Q: The target is a bacterial ferritin/DPS domain-containing protein: MDQVDQRLVLVMSYYRDAELRGANLLFRLLSHLDDPESQTKLSLHLADETRHAWLWTKRIKDLGGDPVKVDDGYQRRIGLRAVPRSLIDILALTVVVEERALQRYQEHAQRPDVDPETRAVLHEVTKDEKWHIAWVRNKLEELARESGAEAEMRAALERYEEIDRLAYEELLAKERELFGGAAHA

The starting minibinder is: SLLRQVISFLSSLASSIGRPFSDDDADFLEIYFSFFIGSDDAEFLIEMLFAYLKQTGMLEIVEKNPDLRRRLLSFIASLRRDDDDRRRRR

Predicted complex (target, then binder):
Amino acid sequence: MDQVDQRLVLVMSYYRDAELRGANLLFRLLSHLDDPESQTKLSLHLADETRHAWLWTKRIKDLGGDPVKVDDGYQRRIGLRAVPRSLIDILALTVVVEERALQRYQEHAQRPDVDPETRAVLHEVTKDEKWHIAWVRNKLEELARESGAEAEMRAALERYEEIDRLAYEELLAKERELFGGAAHA
Amino acid sequence: SLLRQVISFLSSLASSIGRPFSDDDADFLEIYFSFFIGSDDAEFLIEMLFAYLKQTGMLEIVEKNPDLRRRLLSFIASLRRDDDDRRRRR
């Protein structure tokens, strides 16, 4: 009988926490994207984020663990380097963060040591993340085009992409230090 | 909430130095804070406050004005006290 894998429980707790933070951000965006199409897409995207948080919670419980509090993370490192100050900034941040999350899920799913039930959750949430990124990127591009702010949008995406690389490299270095060289997101 | 205190302080400070701080600015800070679910302690909020002041150019102005510097330090102390009082109830 193996002990509960505390490293895996911690990683899944990070996944759960990120999904909940995404849900909260999307909830706040309902008051800033008031066209009918955005209201529909935000509602479905928000529902998916909360459902994903439940899927990670259930997987943690099925492994015999409990979700743990996440108090130092990737989102904080991004935000403190470039506090968003416009709707374009918020949407650019969302695209970059969601793309990183998708990459983390895909890389985790490809690890040879992942159990089938965990791989199934990773694949389920990965399917949803692709359409989430697509609609947010399309809305960002639409708003930038309509306001003549395409250069501003491109600059915001480039800024958050660089900050993401820095923040993610810091996260990976911390994980190697903590877990002896096994890289997780 | 501690976040409402920070936003209120920023609004007051911006007014004192002639800088705009709109309802949209407050909303975007609340959206940004959404990434800190469960991170409502004073130290995280102080980090956010300094990041905002630095990125808007307000920090330089505050550091050059003794009265504004005193207001910032007094607010920080007040925020820490309120956070300590809250933790006694957890």

A: All structures, and all verdicts on whether a mutation helps, harms or maintains binding, are computed rather than measured.

Q: The first trial makes Phe28→Glu and Phe44→Asp in the binder. Phe28 lies against target Arg85, Ser86 and Leu87, and Phe44 against target Arg76. What happens?

A: Predicted affinity decreases, so the starting design remains the parent. Asp44 forms a salt bridge with Arg76, while Glu28 touches target Ser86 and Ile90 but leaves Arg85 and Leu87. A carboxylate probably suits this partly hydrophobic patch poorly, though either mutation could be responsible.

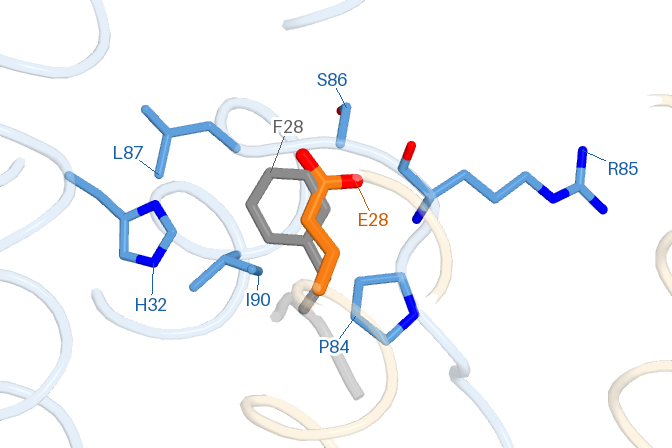
Phe28→Glu near target Arg85, Ser86, Leu87 and Ile90, with the old side chain gray, the new one orange and target residues blue. Throughout, dashed lines are the polar contacts of just the one model drawn; the text counts only contacts that most of the models share.

Q: What about Ile31→Gly with Phe35→Val? Ile31 touches target Leu25, Arg28, His32 and Ile90. Phe35 touches target Arg21, Leu25, Gln75 and Leu93, and its backbone hydrogen-bonds to Arg21.

A: The design ranks far worse, with no reliable placement on the target. Shrinking both side chains probably strips away central hydrophobic packing, and glycine may also loosen the binder's second helix.

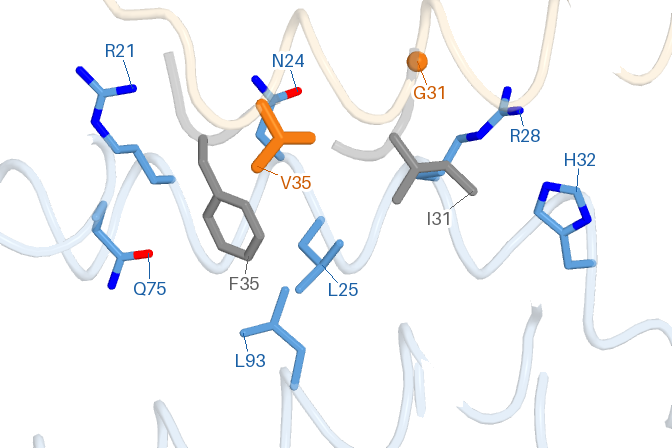
Ile31→Gly and Phe35→Val near target Arg21, Leu25, Arg28 and Leu93.

Q: Suppose Ile31→Val, at that same patch, comes with Gln55→Met? Gln55 rests on target Ala82 and Val83 and hydrogen-bonds to the Val83 backbone.

A: This is predicted to bind worse, and its docking is uncertain. Valine's shorter reach or the loss of glutamine's amide could explain it.

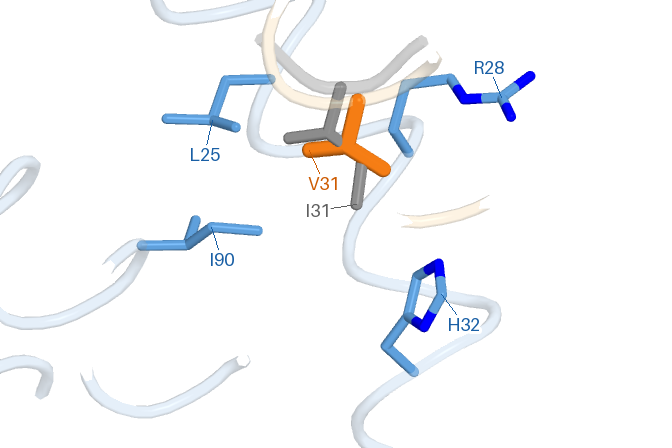
Ile31→Val among target Leu25, Arg28, His32 and Ile90.

Q: And Leu29→Lys with Gln55→Tyr? Leu29 only grazes target Val83, Gln55's hydrogen-bond partner.

A: The modelled interface deteriorates. Lys29 finds no lasting partner, and Tyr55 touches Val83 without bonding to its backbone, which may account for part of the loss.

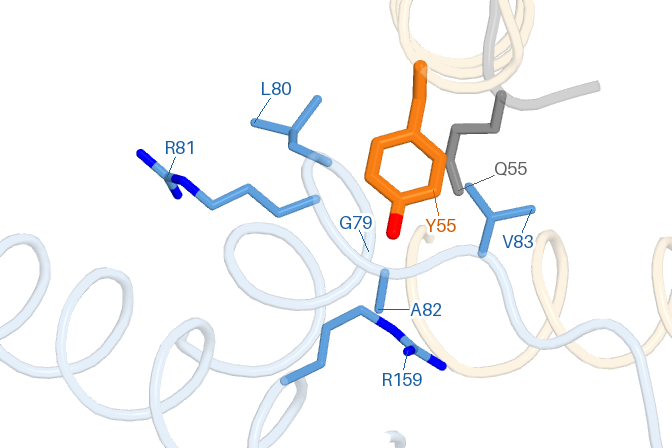
Gln55→Tyr beside target Ala82 and Val83.

Q: How do Glu30→Asp and Phe35→Ile fare? Glu30 makes a salt bridge with target Arg28, and Phe35 sits by target Arg21 and Leu25.

A: They rank about level with the parent, which stays. Asp30 keeps the bridge. Ile35 keeps the backbone bond and touches target Arg21, Asn24 and Leu25, suggesting that an aromatic ring is not essential here.

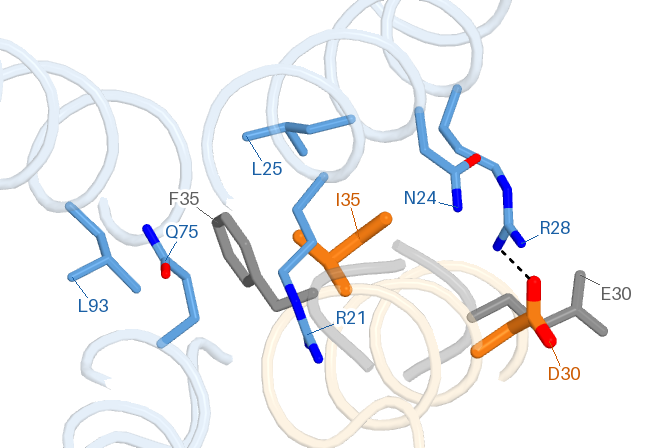
Glu30→Asp and Phe35→Ile near target Arg21, Asn24, Leu25 and Arg28.

Q: What if Phe35→Tyr, in that same site, accompanies Glu47→Val? Glu47 pairs with target Arg76 and leans on target Leu80.

A: Predicted affinity decreases sharply, and no dependable binding arrangement emerges. Losing the salt bridge is a plausible cause, but this trial cannot separate the mutations.

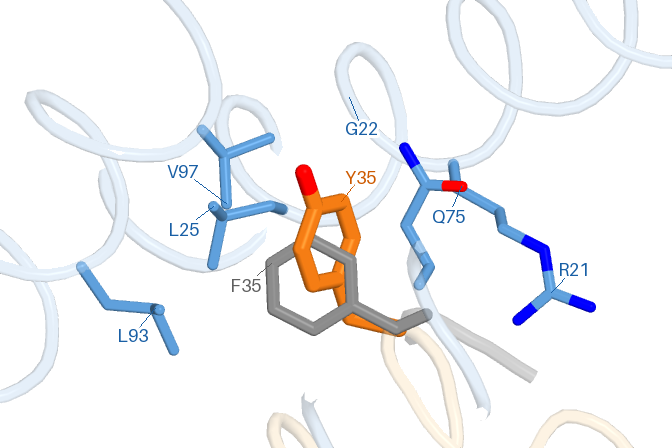
Phe35→Tyr among target Arg21, Leu25, Leu93 and Val97.

Q: Next come Ile31→Leu and Tyr52→Ser. Ile31 contacts the target's Leu25 and Ile90 patch, and Tyr52 covers target Val83.

A: The pair ranks worse and cannot be placed with confidence. Leucine's different branching may fit poorly, or serine may leave Val83 uncovered.

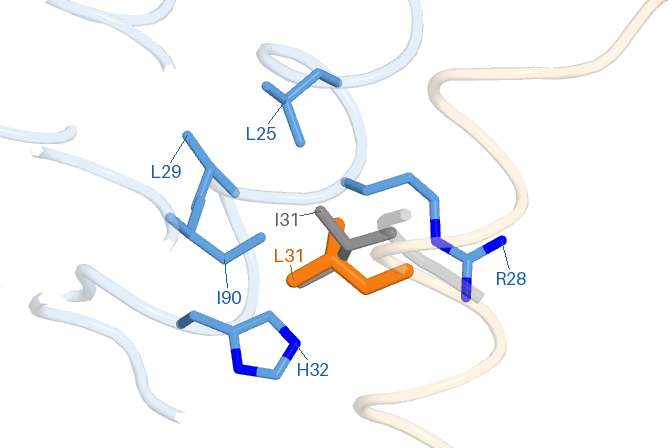
Ile31→Leu near target Leu25, Arg28, His32 and Ile90.

Q: What of Glu30→Gln with Ile37→Gly? Glu30 pairs with target Arg28, while Ile37, in a loop, bonds to target Arg21 through its backbone.

A: Predicted affinity increases, and this becomes the parent. Gln30 hydrogen-bonds to Arg28, and Gly37 retains the backbone bond. Binder Phe28 gains contact with target Ile90, and binder Phe36 with target Pro84. Glycine may let the neighbouring helix settle differently, though neither mutation is tested alone.

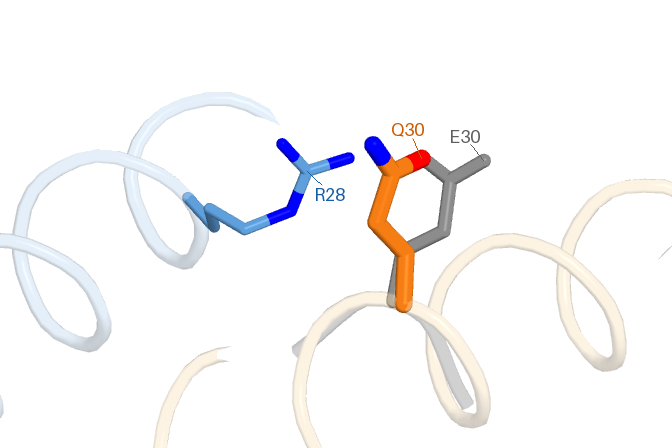
Glu30→Gln beside target Arg28.

Q: In the binder's third helix, Met48 touches target Gly79 and Leu80, and Ala51 also touches Leu80. What do Met48→Asp and Ala51→Val do?

A: The modelled interface improves, and both are carried forward. Asp48 forms a salt bridge with target Arg76, while Val51 stays on Leu80. Charge pairing and a larger hydrophobic side chain could each contribute.

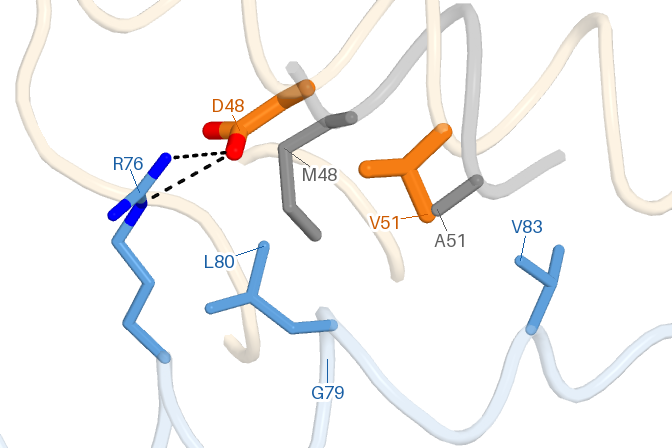
Met48→Asp and Ala51→Val near target Arg76, Gly79 and Leu80.

Q: And Tyr32→Arg with Tyr52→Glu? Both tyrosines touch target Val83, and Tyr32 also rests on target Gly79 and hydrogen-bonds to its backbone.

A: The design is predicted to bind worse than the parent. Arg32 bonds to the backbones of target Gly79 and Ala82, and Glu52 pairs with target Arg85. These polar links apparently fail to replace aromatic packing around Val83.

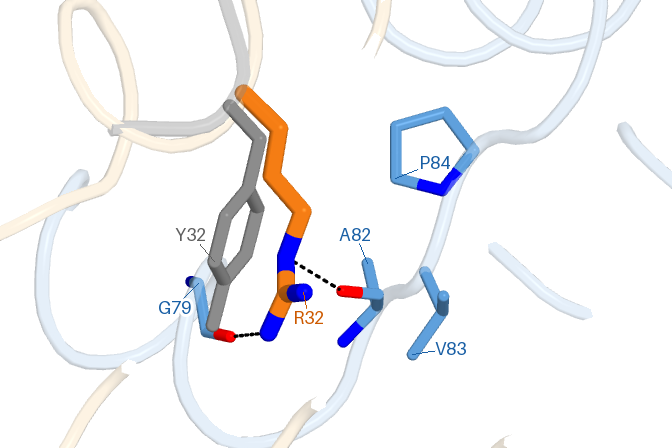
Tyr32→Arg near target Gly79, Ala82, Val83 and Pro84.

Q: How about Phe35→Tyr with Ser39→Gly? Phe35 now touches target Arg21, Gly22, Leu25, Gln75 and Val97, while Ser39 just brushes target Lys69 and Asp71.

A: Predicted affinity is essentially unchanged, so the parent stays. Tyr35 keeps those contacts except Val97, and Gly39 has no stable partner. Tyrosine seems tolerated, which points toward Glu47→Val in the earlier sharp decline, although the parent differs.

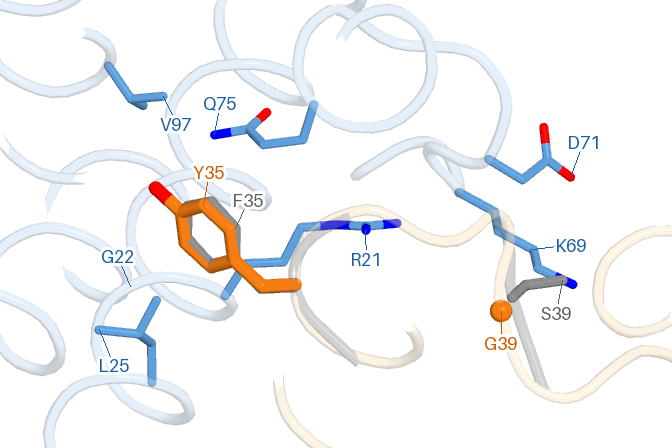
Phe35→Tyr and Ser39→Gly near target Arg21, Leu25, Lys69 and Asp71.

Q: What if Phe35→Tyr comes with Leu3→Arg instead? Leu3, in the binder's first helix, has no consistent contact with the target.

A: This ranks better and becomes the parent. Tyr35 lies on target Arg21, Gly22 and Leu25, while Arg3 finds no regular partner. Elsewhere, binder Ser34 meets target Asn24, and binder Ser39 hydrogen-bonds to target Lys69. The mutated residues' own contacts do not explain the gain.

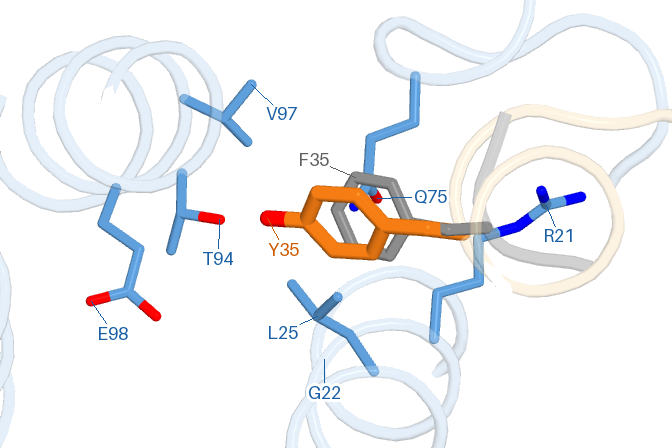
Phe35→Tyr beside target Arg21, Gly22, Leu25 and Gln75.

Q: Then Phe36→Glu with Ser39→Gly? Phe36 contacts target Gln75, Ile78, Gly79, Pro84, Leu93 and Val97, and Ser39 hydrogen-bonds to target Lys69 and Asp71.

A: The design is predicted to bind better and takes over as parent. Glu36 touches Gly79 and Leu93, and its backbone bonds to target Arg76, while Gly39 gives up serine's bonds. Binder Tyr35 now reaches target Leu93, and binder Val51 reaches target Ala82. With so much contact surrendered, the reason is unclear, but the binder may seat itself differently.

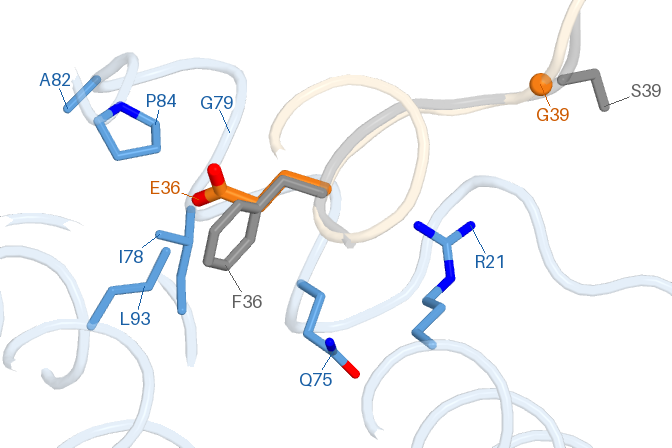
Phe36→Glu and Ser39→Gly, with target Ile78, Gly79, Pro84 and Leu93.

Q: What follows from Asp27→Ser and Glu36→Met? Asp27 touches and hydrogen-bonds to target His32, and Glu36 sits on target Gly79 and Leu93.

A: The ranking hardly moves, and the parent is retained. Ser27 preserves the His32 bond. Met36 keeps the backbone bond to target Arg76 and adds target Ile78 and Pro84, so extra hydrophobic contact here seems to offer little.

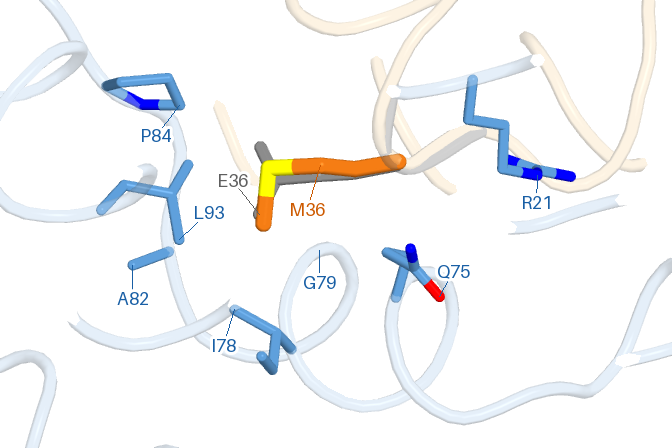
Glu36→Met among target Ile78, Gly79, Pro84 and Leu93.

Q: And Phe44→Asn with Tyr52→Glu? Phe44 now lies against target Asp71, and Tyr52 against target Val83.

A: Predicted affinity decreases. Asn44 only skims target Arg76. Glu52 touches Val83 and pairs with target Arg85, which loses its contact with binder Thr56. Both trials containing Glu52 decline, suggesting that tyrosine suits this spot better, though each includes another mutation.

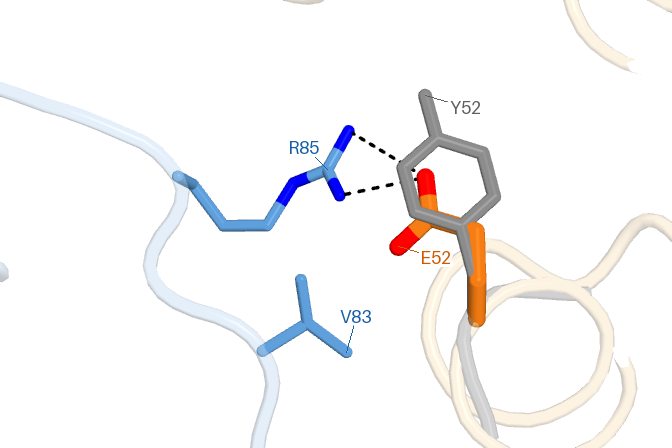
Tyr52→Glu beside target Val83 and Arg85.

Q: What about Ser34→Tyr with Gly37→Trp? Ser34 hydrogen-bonds to target Asn24 and Arg28, and the Gly37 backbone to target Arg21.

A: The modelled interface deteriorates greatly. Tyr34 touches Asn24 and Arg28 without those hydrogen bonds. Trp37 keeps its backbone bond and reaches target Asp71, while binder Glu36 trades its backbone bond to target Arg76 for a salt bridge. The added bulk probably disturbs a close fit.

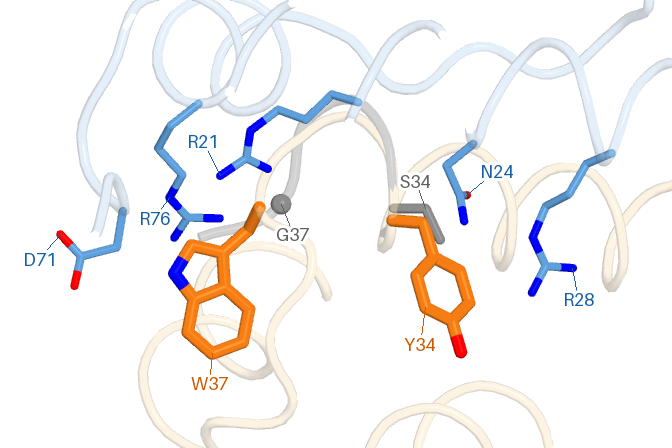
Ser34→Tyr and Gly37→Trp near target Arg21, Asn24, Arg28 and Asp71.

Q: Which design ranks best overall?

A: The one carrying Leu3→Arg, Glu30→Gln, Phe35→Tyr, Phe36→Glu, Ile37→Gly, Ser39→Gly, Met48→Asp and Ala51→Val. It ranks far better than the start, and its interface is confidently predicted.

Its sequence is: SLRRQVISFLSSLASSIGRPFSDDDADFLQIYFSYEGGGDDAEFLIEDLFVYLKQTGMLEIVEKNPDLRRRLLSFIASLRRDDDDRRRRR

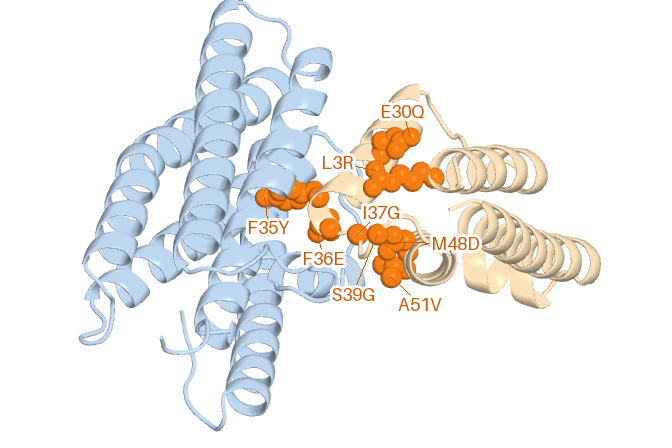
The whole final complex, with the target pale blue, the binder pale orange and side chains that differ from the start as orange spheres.

Q: So what does this target want from a binder?

A: The mutations come in pairs, so preferences at single positions are inferences. In the binder's second helix, the predictions favor a hydrophobic face: Phe28 on target Leu87 and Ile90, Ile31 on target Leu25 and Ile90, and a sizeable side chain at 35 against target Arg21 and Leu25, where tyrosine, phenylalanine and isoleucine all appear acceptable. Around target Leu80 and Val83, they favor binder Tyr32, Val51 and Tyr52, with Gln55 bonding to the target backbone.

Acidic residues at binder positions 47 and 48 complement target Arg76. A small polar residue at 34 and glycine at 37 suit the approach to target Asn24 and Arg21, while position 36 accepts glutamate or methionine. The predictions discourage replacing Ile31, adding bulk at 34 and 37 together, removing the polar links of Glu47 or Gln55, and exchanging the aromatics at 28, 32 or 52 for charged residues, even when a new salt bridge forms.